# Side-chain swaps in a nanobody against a DUF3892 domain

The nanobody in this example covers a surface built mainly from several β-strands and one face of a neighboring helix. Aromatic side chains lie there among lysines and arginines, and one strand offers its backbone for hydrogen bonding. The target is a DUF3892 domain-containing protein from Hyphomicrobiales. Every structure here is a prediction, and each verdict on binding is computed from the modelled interface rather than measured.

Target sequence: MATYRIDCVHKPNRMSRHEHITDVGGPKPEGGRWRGKVENVVRSIENKQHRFYTQQGDSTAWVAVRKSPSGRKFIQTHADGVWTDNLLALDECST

Starting nanobody: DVQLQASGGGSVQAGGSLRLSCVASQNIYDGMDMGWYRQVPGSQRERVALIFIGKIKYAGSVEGRFTISRDNAKNSIYLQMNNLKPEDSAVYYCRAFDSREYWGQGTQVTVSS

Backbone model:
Amino acid sequence: MATYRIDCVHKPNRMSRHEHITDVGGPKPEGGRWRGKVENVVRSIENKQHRFYTQQGDSTAWVAVRKSPSGRKFIQTHADGVWTDNLLALDECST
Amino acid sequence: DVQLQASGGGSVQAGGSLRLSCVASQNIYDGMDMGWYRQVPGSQRERVALIFIGKIKYAGSVEGRFTISRDNAKNSIYLQMNNLKPEDSAVYYCRAFDSREYWGQGTQVTVSS
């Protein structure tokens, strides 16, 4: 199971919450960068194909799938049994 | 919606090589799960090779002989098939997942002994 770092997100505006993140991206282990739609990341996590994380210094927060009250799936970081806001702190993914 | 067009199939003698191509109707990108599947009549479609971000996965029966690659600039993935065997004969399908699953039409590969 491959593990990828997320270091950027795309959302409609600065005040958007986790359920409005549409894209994420990060470095590829072999060099270069990747970008993916949240729906594809959700599928990858639920099928147990890949793991995703954020890194701030020595602090790692793992990405997990959540459901909104409307049933729409989205991603958010999770550490020590608590949902965290690490994705919202990331830079905007470049085009 | 993504439309996928597979090509490059044909007949070849055992030990030969073929290169399959799959062109997408829209831009492809690393976070799009793509790959190749194959099917012989009377059997289920089987996974041959997958590519997602920097991870490539092969069926054990083709590992070392087949190489999948992705060229985002050409909206294409490829399957280089070397040292072909009669048991590789099948219809090969291109597949993508981008919010939902998309399949191309197949391309026939026939390997004669």
């Amino acid at each position: 199971m491959a593990t990828y770092r997320i270091d950027c997100v795309h959302k409609p505006n600065r005040m958007s919450r986790h359920e409005h993140i549409t894209d994420v991206g990060g470095p590829k282990p072999e060099g270069g960068r990747w970008r993916g739609k949240v729906e594809n990341v959700v599928r990858s996590i639920e099928n147990k194909q890949h793991r995703f994380y954020t890194q701030q210094g020595d602090s790692t927060a793992w990405v997990a799938v959540r459901k909104s009250p409307s049933g729409r799936k989205f991603i958010q970081t999770h550490a020590d049994g608590v949902w965290t806001d690490n994705l919202l702190a990331l830079d905007e993914c470049s085009t | 919606d993504v439309q996928l067009q597979a090509s490059g199939g044909g007949s070849v003698q055992a030990g030969g090589s073929l290169r399959l191509s799959c062109v997408a109707s829209q831009n492809i990108y690393d976070g799009m799960d793509m790959g190749w599947y194959r099917q012989v009549p009377g059997s289920q479609r089987e996974r041959v090779a997958l590519i997602f971000i920097g991870k490539i996965k092969y069926a054990g029966s083709v590992e070392g002989r087949f190489t999948i690659s992705r060229d985002n600039a050409k909206n294409s993935i490829y399957l280089q098939m070397n040292n072909l065997k009669p048991e590789d004969s099948a219809v090969y399908y291109c597949r993508a997942f981008d919010s939902r699953e998309y399949w191309g039409q197949g391309t026939q590969v026939t390997v004669s002994s």

Residues are numbered sequentially along each chain, without an antibody numbering scheme. In the starting model, CDR1 lies against the target strand that runs through W34 to K37. CDR2 covers a patch around target Y4 and F52, and CDR3 meets the helix at N40 and R43. Each variant makes one swap in the best design so far and is compared with that design.

1. The first variant carries D33E in CDR1, where the aspartate forms a salt bridge with R43 on the target helix. The swap is predicted to improve binding. Glutamate makes the same salt bridge, so the contacts alone do not explain the gain. Its extra methylene may let the carboxylate meet the arginine at a more comfortable distance or angle. E33 is carried forward.

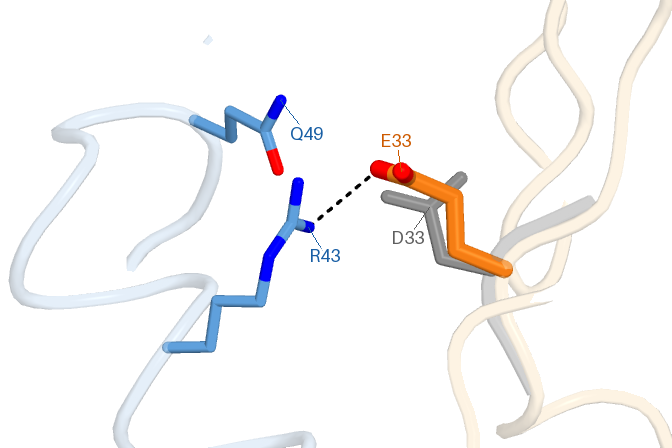
The D33E swap near target R43 and Q49, with the old side chain in gray, the new one in orange and target residues in blue. Dashes in these pictures mark polar contacts in a single prediction; the text goes by what most predictions agree on, which may be fewer bonds.

2. Y29W changes a CDR1 tyrosine that rests against target G36 and K37 and hydrogen bonds to N40. This variant is predicted to impair binding severely. The model cannot place it on the target with confidence, so there are no new contacts to interpret. Tryptophan is still aromatic, but it is wider and lacks the hydroxyl, and it may fit poorly so close to the strand. Y29 stays.

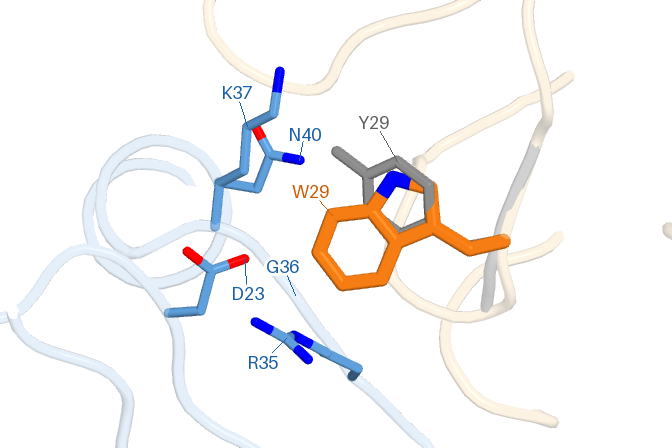
Y29W beside target G36, K37 and N40.

3. G31Q adds a side chain to CDR1 at a glycine whose backbone hydrogen bonds to the backbone of target R35 and also to N40. A large loss of binding is predicted, and no reliable bound arrangement emerges. Backbone pairing requires two chains to approach closely. A glutamine probably either obstructs that approach or disfavors a loop shape that glycine adopts easily. The swap is dropped.

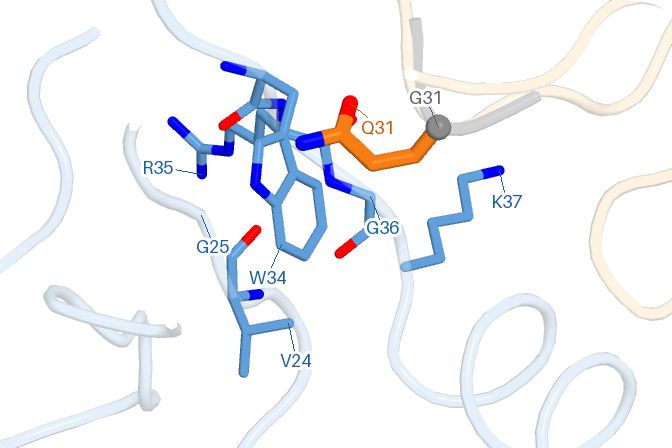
G31Q with the target strand from W34 to K37.

4. In E33L, leucine replaces the binder glutamate that pairs with target R43. The change is predicted to impair binding greatly, and the nanobody's position becomes uncertain. Leucine is of broadly similar size but cannot form a salt bridge. The missing charge may matter all the more because the binder's own R95 lies close to R43, and an acid nearby could offset their repulsion. E33 is retained.

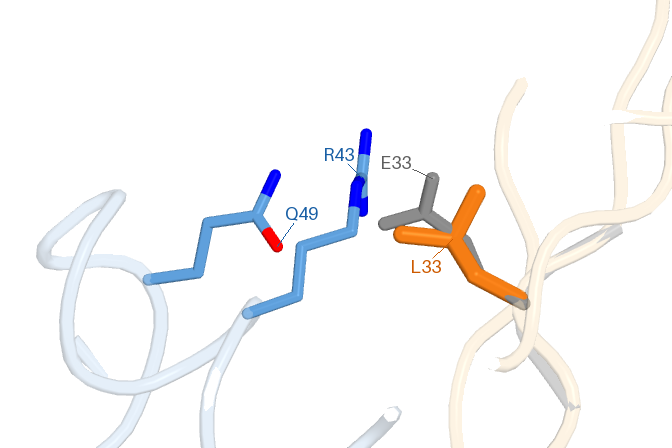
E33L near target R43 and Q49.

5. Y29P returns to the binder tyrosine that contacts target G36, K37 and N40. Predicted binding is much impaired, with no dependable model of the complex. Proline lacks the reach of tyrosine, has no backbone NH and restricts the shape of the chain. It could therefore both remove contacts and distort CDR1 just ahead of the backbone pairing at G31. The best design so far still carries only D33E.

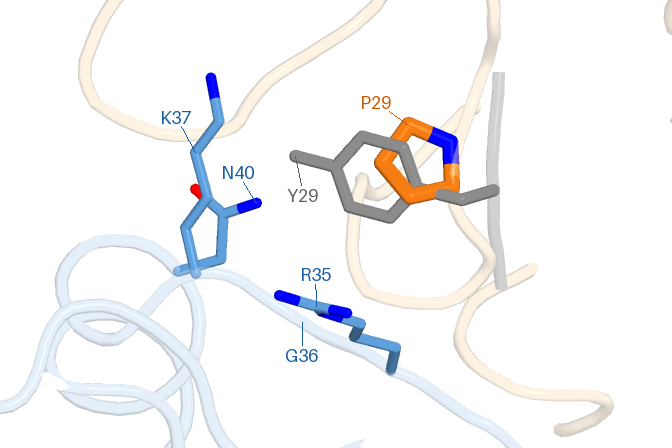
Y29P alongside target R35, G36, K37 and N40.

6. G31Y places an aromatic ring on the binder glycine that bonds through its backbone to target R35 and N40. The swap is predicted to impair binding sharply, and the model finds no convincing placement. Glutamine and tyrosine differ chemically yet fare alike, which suggests a lack of room or a need for glycine's backbone freedom. Smaller replacements remain untested. G31 is kept.

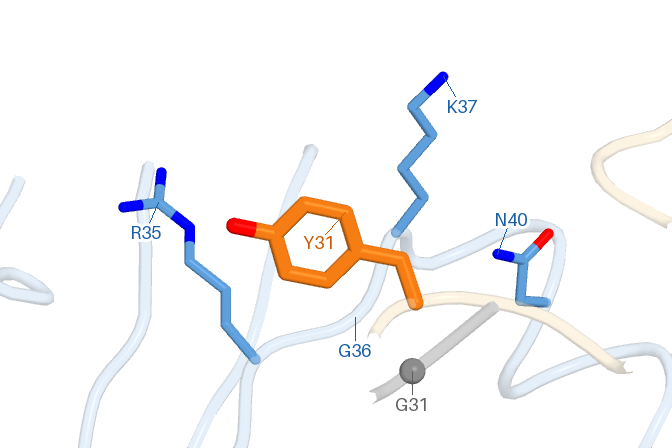
G31Y next to target R35, G36, K37 and N40.

7. Y29R exchanges the CDR1 tyrosine, with its packing on target G36 and K37 and its hydrogen bond to N40, for arginine. This variant is predicted to improve binding. The new side chain gives up those contacts and lies against target R35, bringing like charges together. Arginines can stack through their flat guanidinium groups and aliphatic stems, and such packing may outweigh the repulsion. A long, flexible side chain may also find a fit unavailable to tryptophan or proline. The best design so far now has R29 and E33.

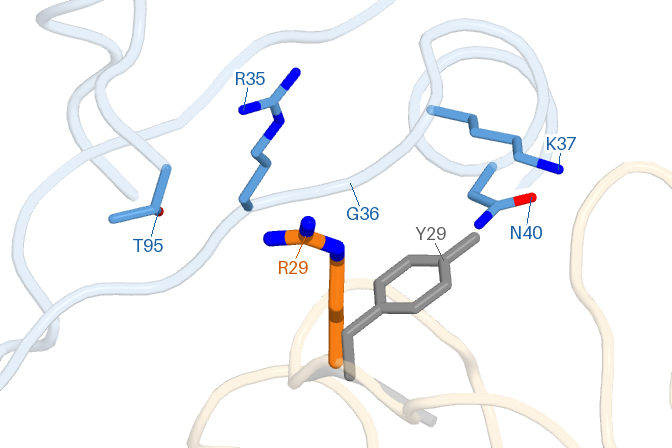
Y29R with target R35, G36, K37 and N40.

8. I53V shortens a CDR2 isoleucine that nestles against target Y4, K28, W34 and F52. Binding is predicted to be severely impaired, and the variant has no well-defined place on the target. Valine keeps the branched, hydrophobic character and is only one carbon smaller. That carbon may be needed to fill the space among the aromatic rings, a reminder that a conservative swap need not be a mild one. I53 stays.

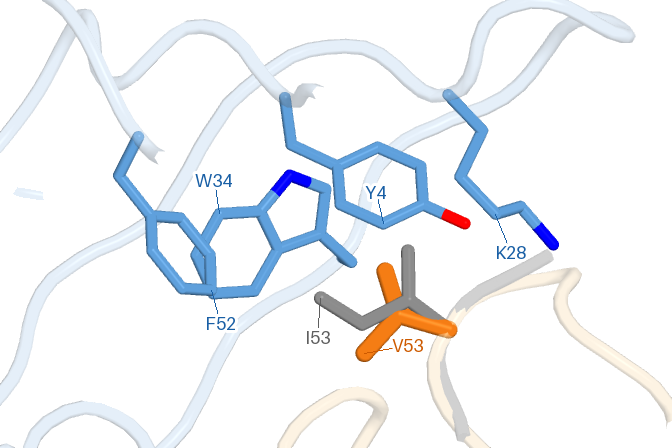
I53V among target Y4, K28, W34 and F52.

9. F97I alters CDR3, where the phenylalanine lies against N40 and R43 of the target helix. The prediction is a large impairment of binding, without a trustworthy bound structure. An aromatic face can spread over an arginine and interact favorably with its charge. Isoleucine is hydrophobic too, but its branched shape probably cannot substitute for that flat surface. The design keeps F97.

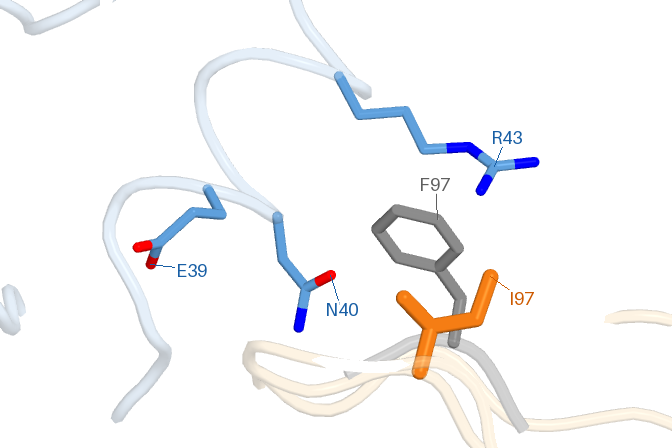
F97I near target E39, N40 and R43.

10. G54Y adds a ring to CDR2 at a glycine whose backbone hydrogen bonds to target Y4. The swap is predicted to improve binding. The new tyrosine packs against target Y4, K28 and P29 and hydrogen bonds to the backbone of T3. Other contacts shift as well. Binder F52 gains packing against target Y4 and F52, while binder D30 stops packing on K28, binder K55 loses its backbone hydrogen bond to Y4, and binder F97 no longer rests on N40. The added surface apparently outweighs these losses. Unlike G31, this glycine seems to border space that a large side chain can use. Y54 joins R29 and E33 in the best design so far.

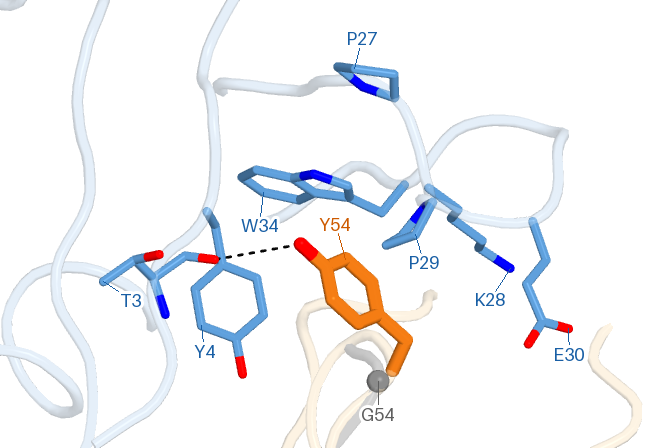
G54Y with target T3, Y4, K28 and P29.

11. R29H replaces the binder arginine that lies along target R35. The variant is predicted to impair binding greatly, and its docking is uncertain. Histidine is mostly neutral and should ease the repulsion, but it may be too short to reproduce the packing. Tyrosine and arginine both support a modelled complex here, whereas tryptophan, proline and histidine do not, so particular shape and reach seem more important than charge or aromaticity alone. R29 remains.

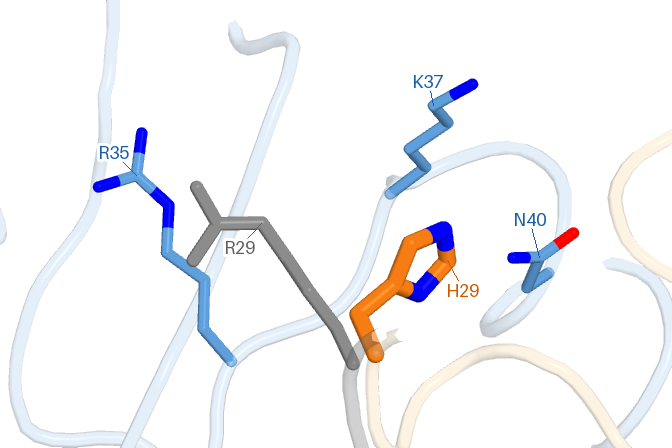
R29H beside target R35, K37 and N40.

12. D98Y changes a CDR3 aspartate that packs against target K37, forms a salt bridge with it and hydrogen bonds to N40. Predicted binding suffers heavily, and no credible complex is obtained. Tyrosine can form hydrogen bonds, but it lacks the negative charge and holds its polar group much farther from the backbone. It probably cannot bridge the lysine and asparagine as the compact carboxylate does. D98 is retained.

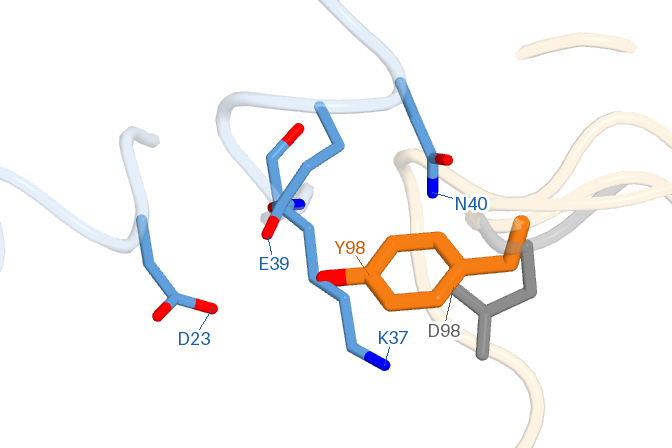
D98Y near target K37, E39 and N40.

13. E33L is now made in the design that carries R29 and Y54, where the glutamate still pairs with target R43. Once again the swap is predicted to impair binding severely and leaves the placement unresolved. The gains elsewhere do not appear to make this salt bridge dispensable. E33 stays.

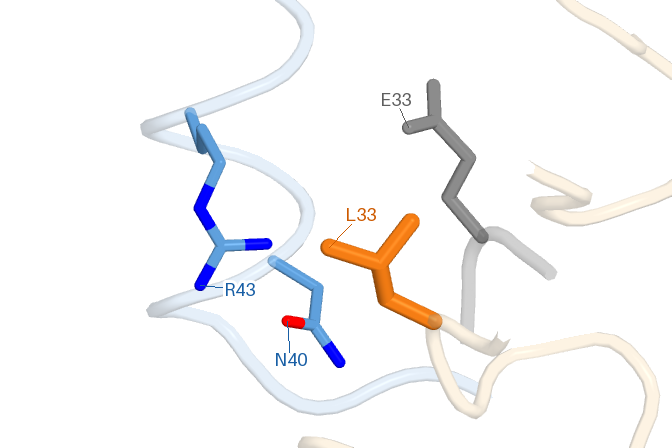
E33L with target N40 and R43.

14. F52I changes the binder's CDR2 phenylalanine, which sits against target Y4, S44, H50 and the target's own F52. A steep decline in binding is predicted, with no reliable pose to inspect. Isoleucine preserves hydrophobicity but is smaller and branches close to the backbone. It probably cannot span this site between the helix and the strands as the ring does. The swap is set aside.

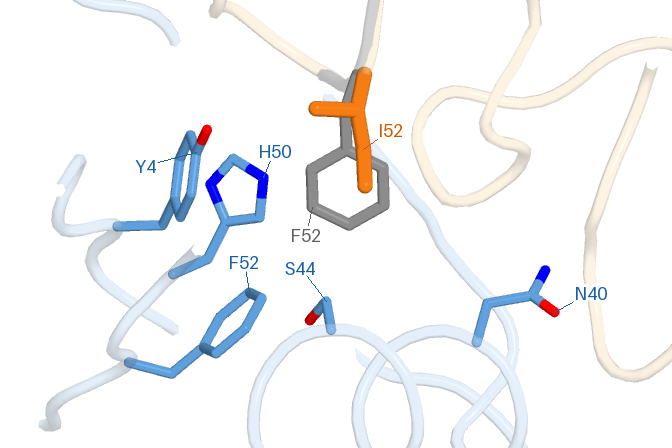
F52I among target Y4, S44, H50 and F52.

15. F52R puts arginine in place of the same binder ring, amid target Y4, S44, H50 and F52. It too is predicted to impair binding greatly, and the model settles on no clear arrangement. Arginine has ample length, but it would bring a charge into a largely aromatic site not far from target R43. Together with the isoleucine variant, this suggests that neither reach nor hydrophobicity is enough without the ring's shape. Binder F52 is kept.

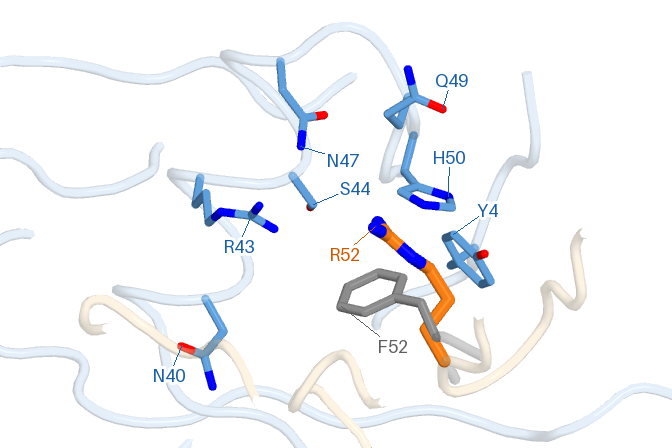
F52R near target Y4, R43, S44, H50 and F52.

16. M32H swaps a CDR1 methionine that only grazes target N40. The change is predicted to impair binding severely, and the complex can no longer be modelled with confidence. So slight a contact does not explain the result. The methionine may instead support the loop from within, positioning its neighbors G31 and E33 in a way that a rigid, polar histidine cannot. M32 stays.

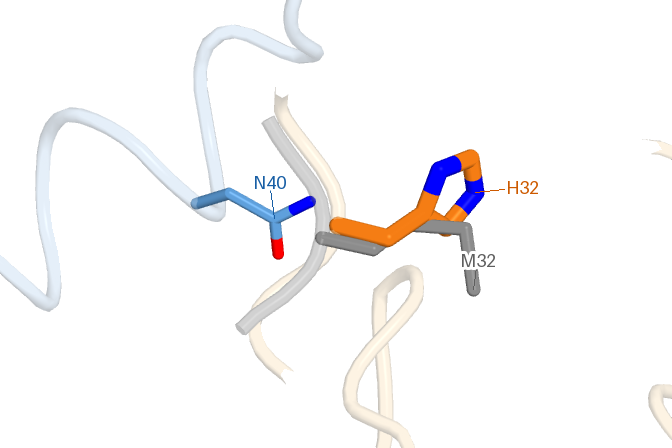
M32H beside target N40.

The best design overall is variant 10, which combines Y29R, D33E and G54Y. Its modelled interface is confident, and it is predicted to bind far better than the starting nanobody.

Final nanobody: DVQLQASGGGSVQAGGSLRLSCVASQNIRDGMEMGWYRQVPGSQRERVALIFIYKIKYAGSVEGRFTISRDNAKNSIYLQMNNLKPEDSAVYYCRAFDSREYWGQGTQVTVSS

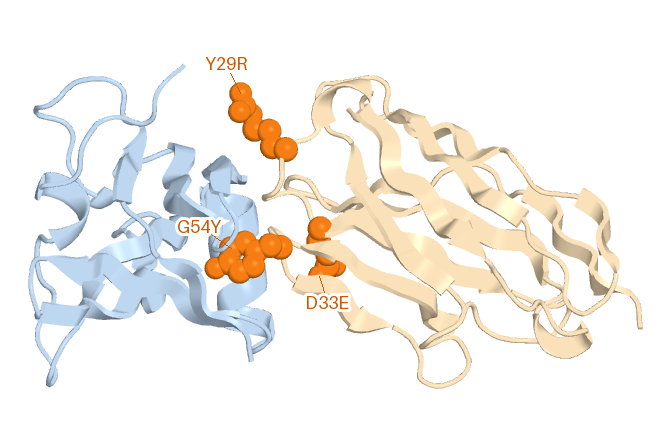
The whole final complex, with the target in pale blue, the nanobody in pale orange and the side chains that differ from the start as orange spheres.

For this target, the predictions favor closely fitted hydrophobic side chains from CDR2 over the patch around Y4, W34 and F52. That means phenylalanine at binder position 52, isoleucine at 53, and a tyrosine at 54 that extends toward target K28 and P29. They also favor acids facing the target's basic residues: glutamate at 33 for R43 and aspartate at 98 for K37. Binder D30 pairs with target K28 in the same way, although it was never varied. In CDR3, phenylalanine at 97 supplies a flat face for R43. In CDR1, the preferred residues are arginine at 29 to lie along target R35, glycine at 31 for backbone pairing, and methionine at 32, perhaps to support the loop.

The swaps to avoid, on these predictions, are those that remove the acids at 33 or 98, shorten I53, replace the rings at 52 or 97 with nonaromatic side chains, add bulk at 31, put histidine at 32, or put tryptophan, proline or histidine at 29.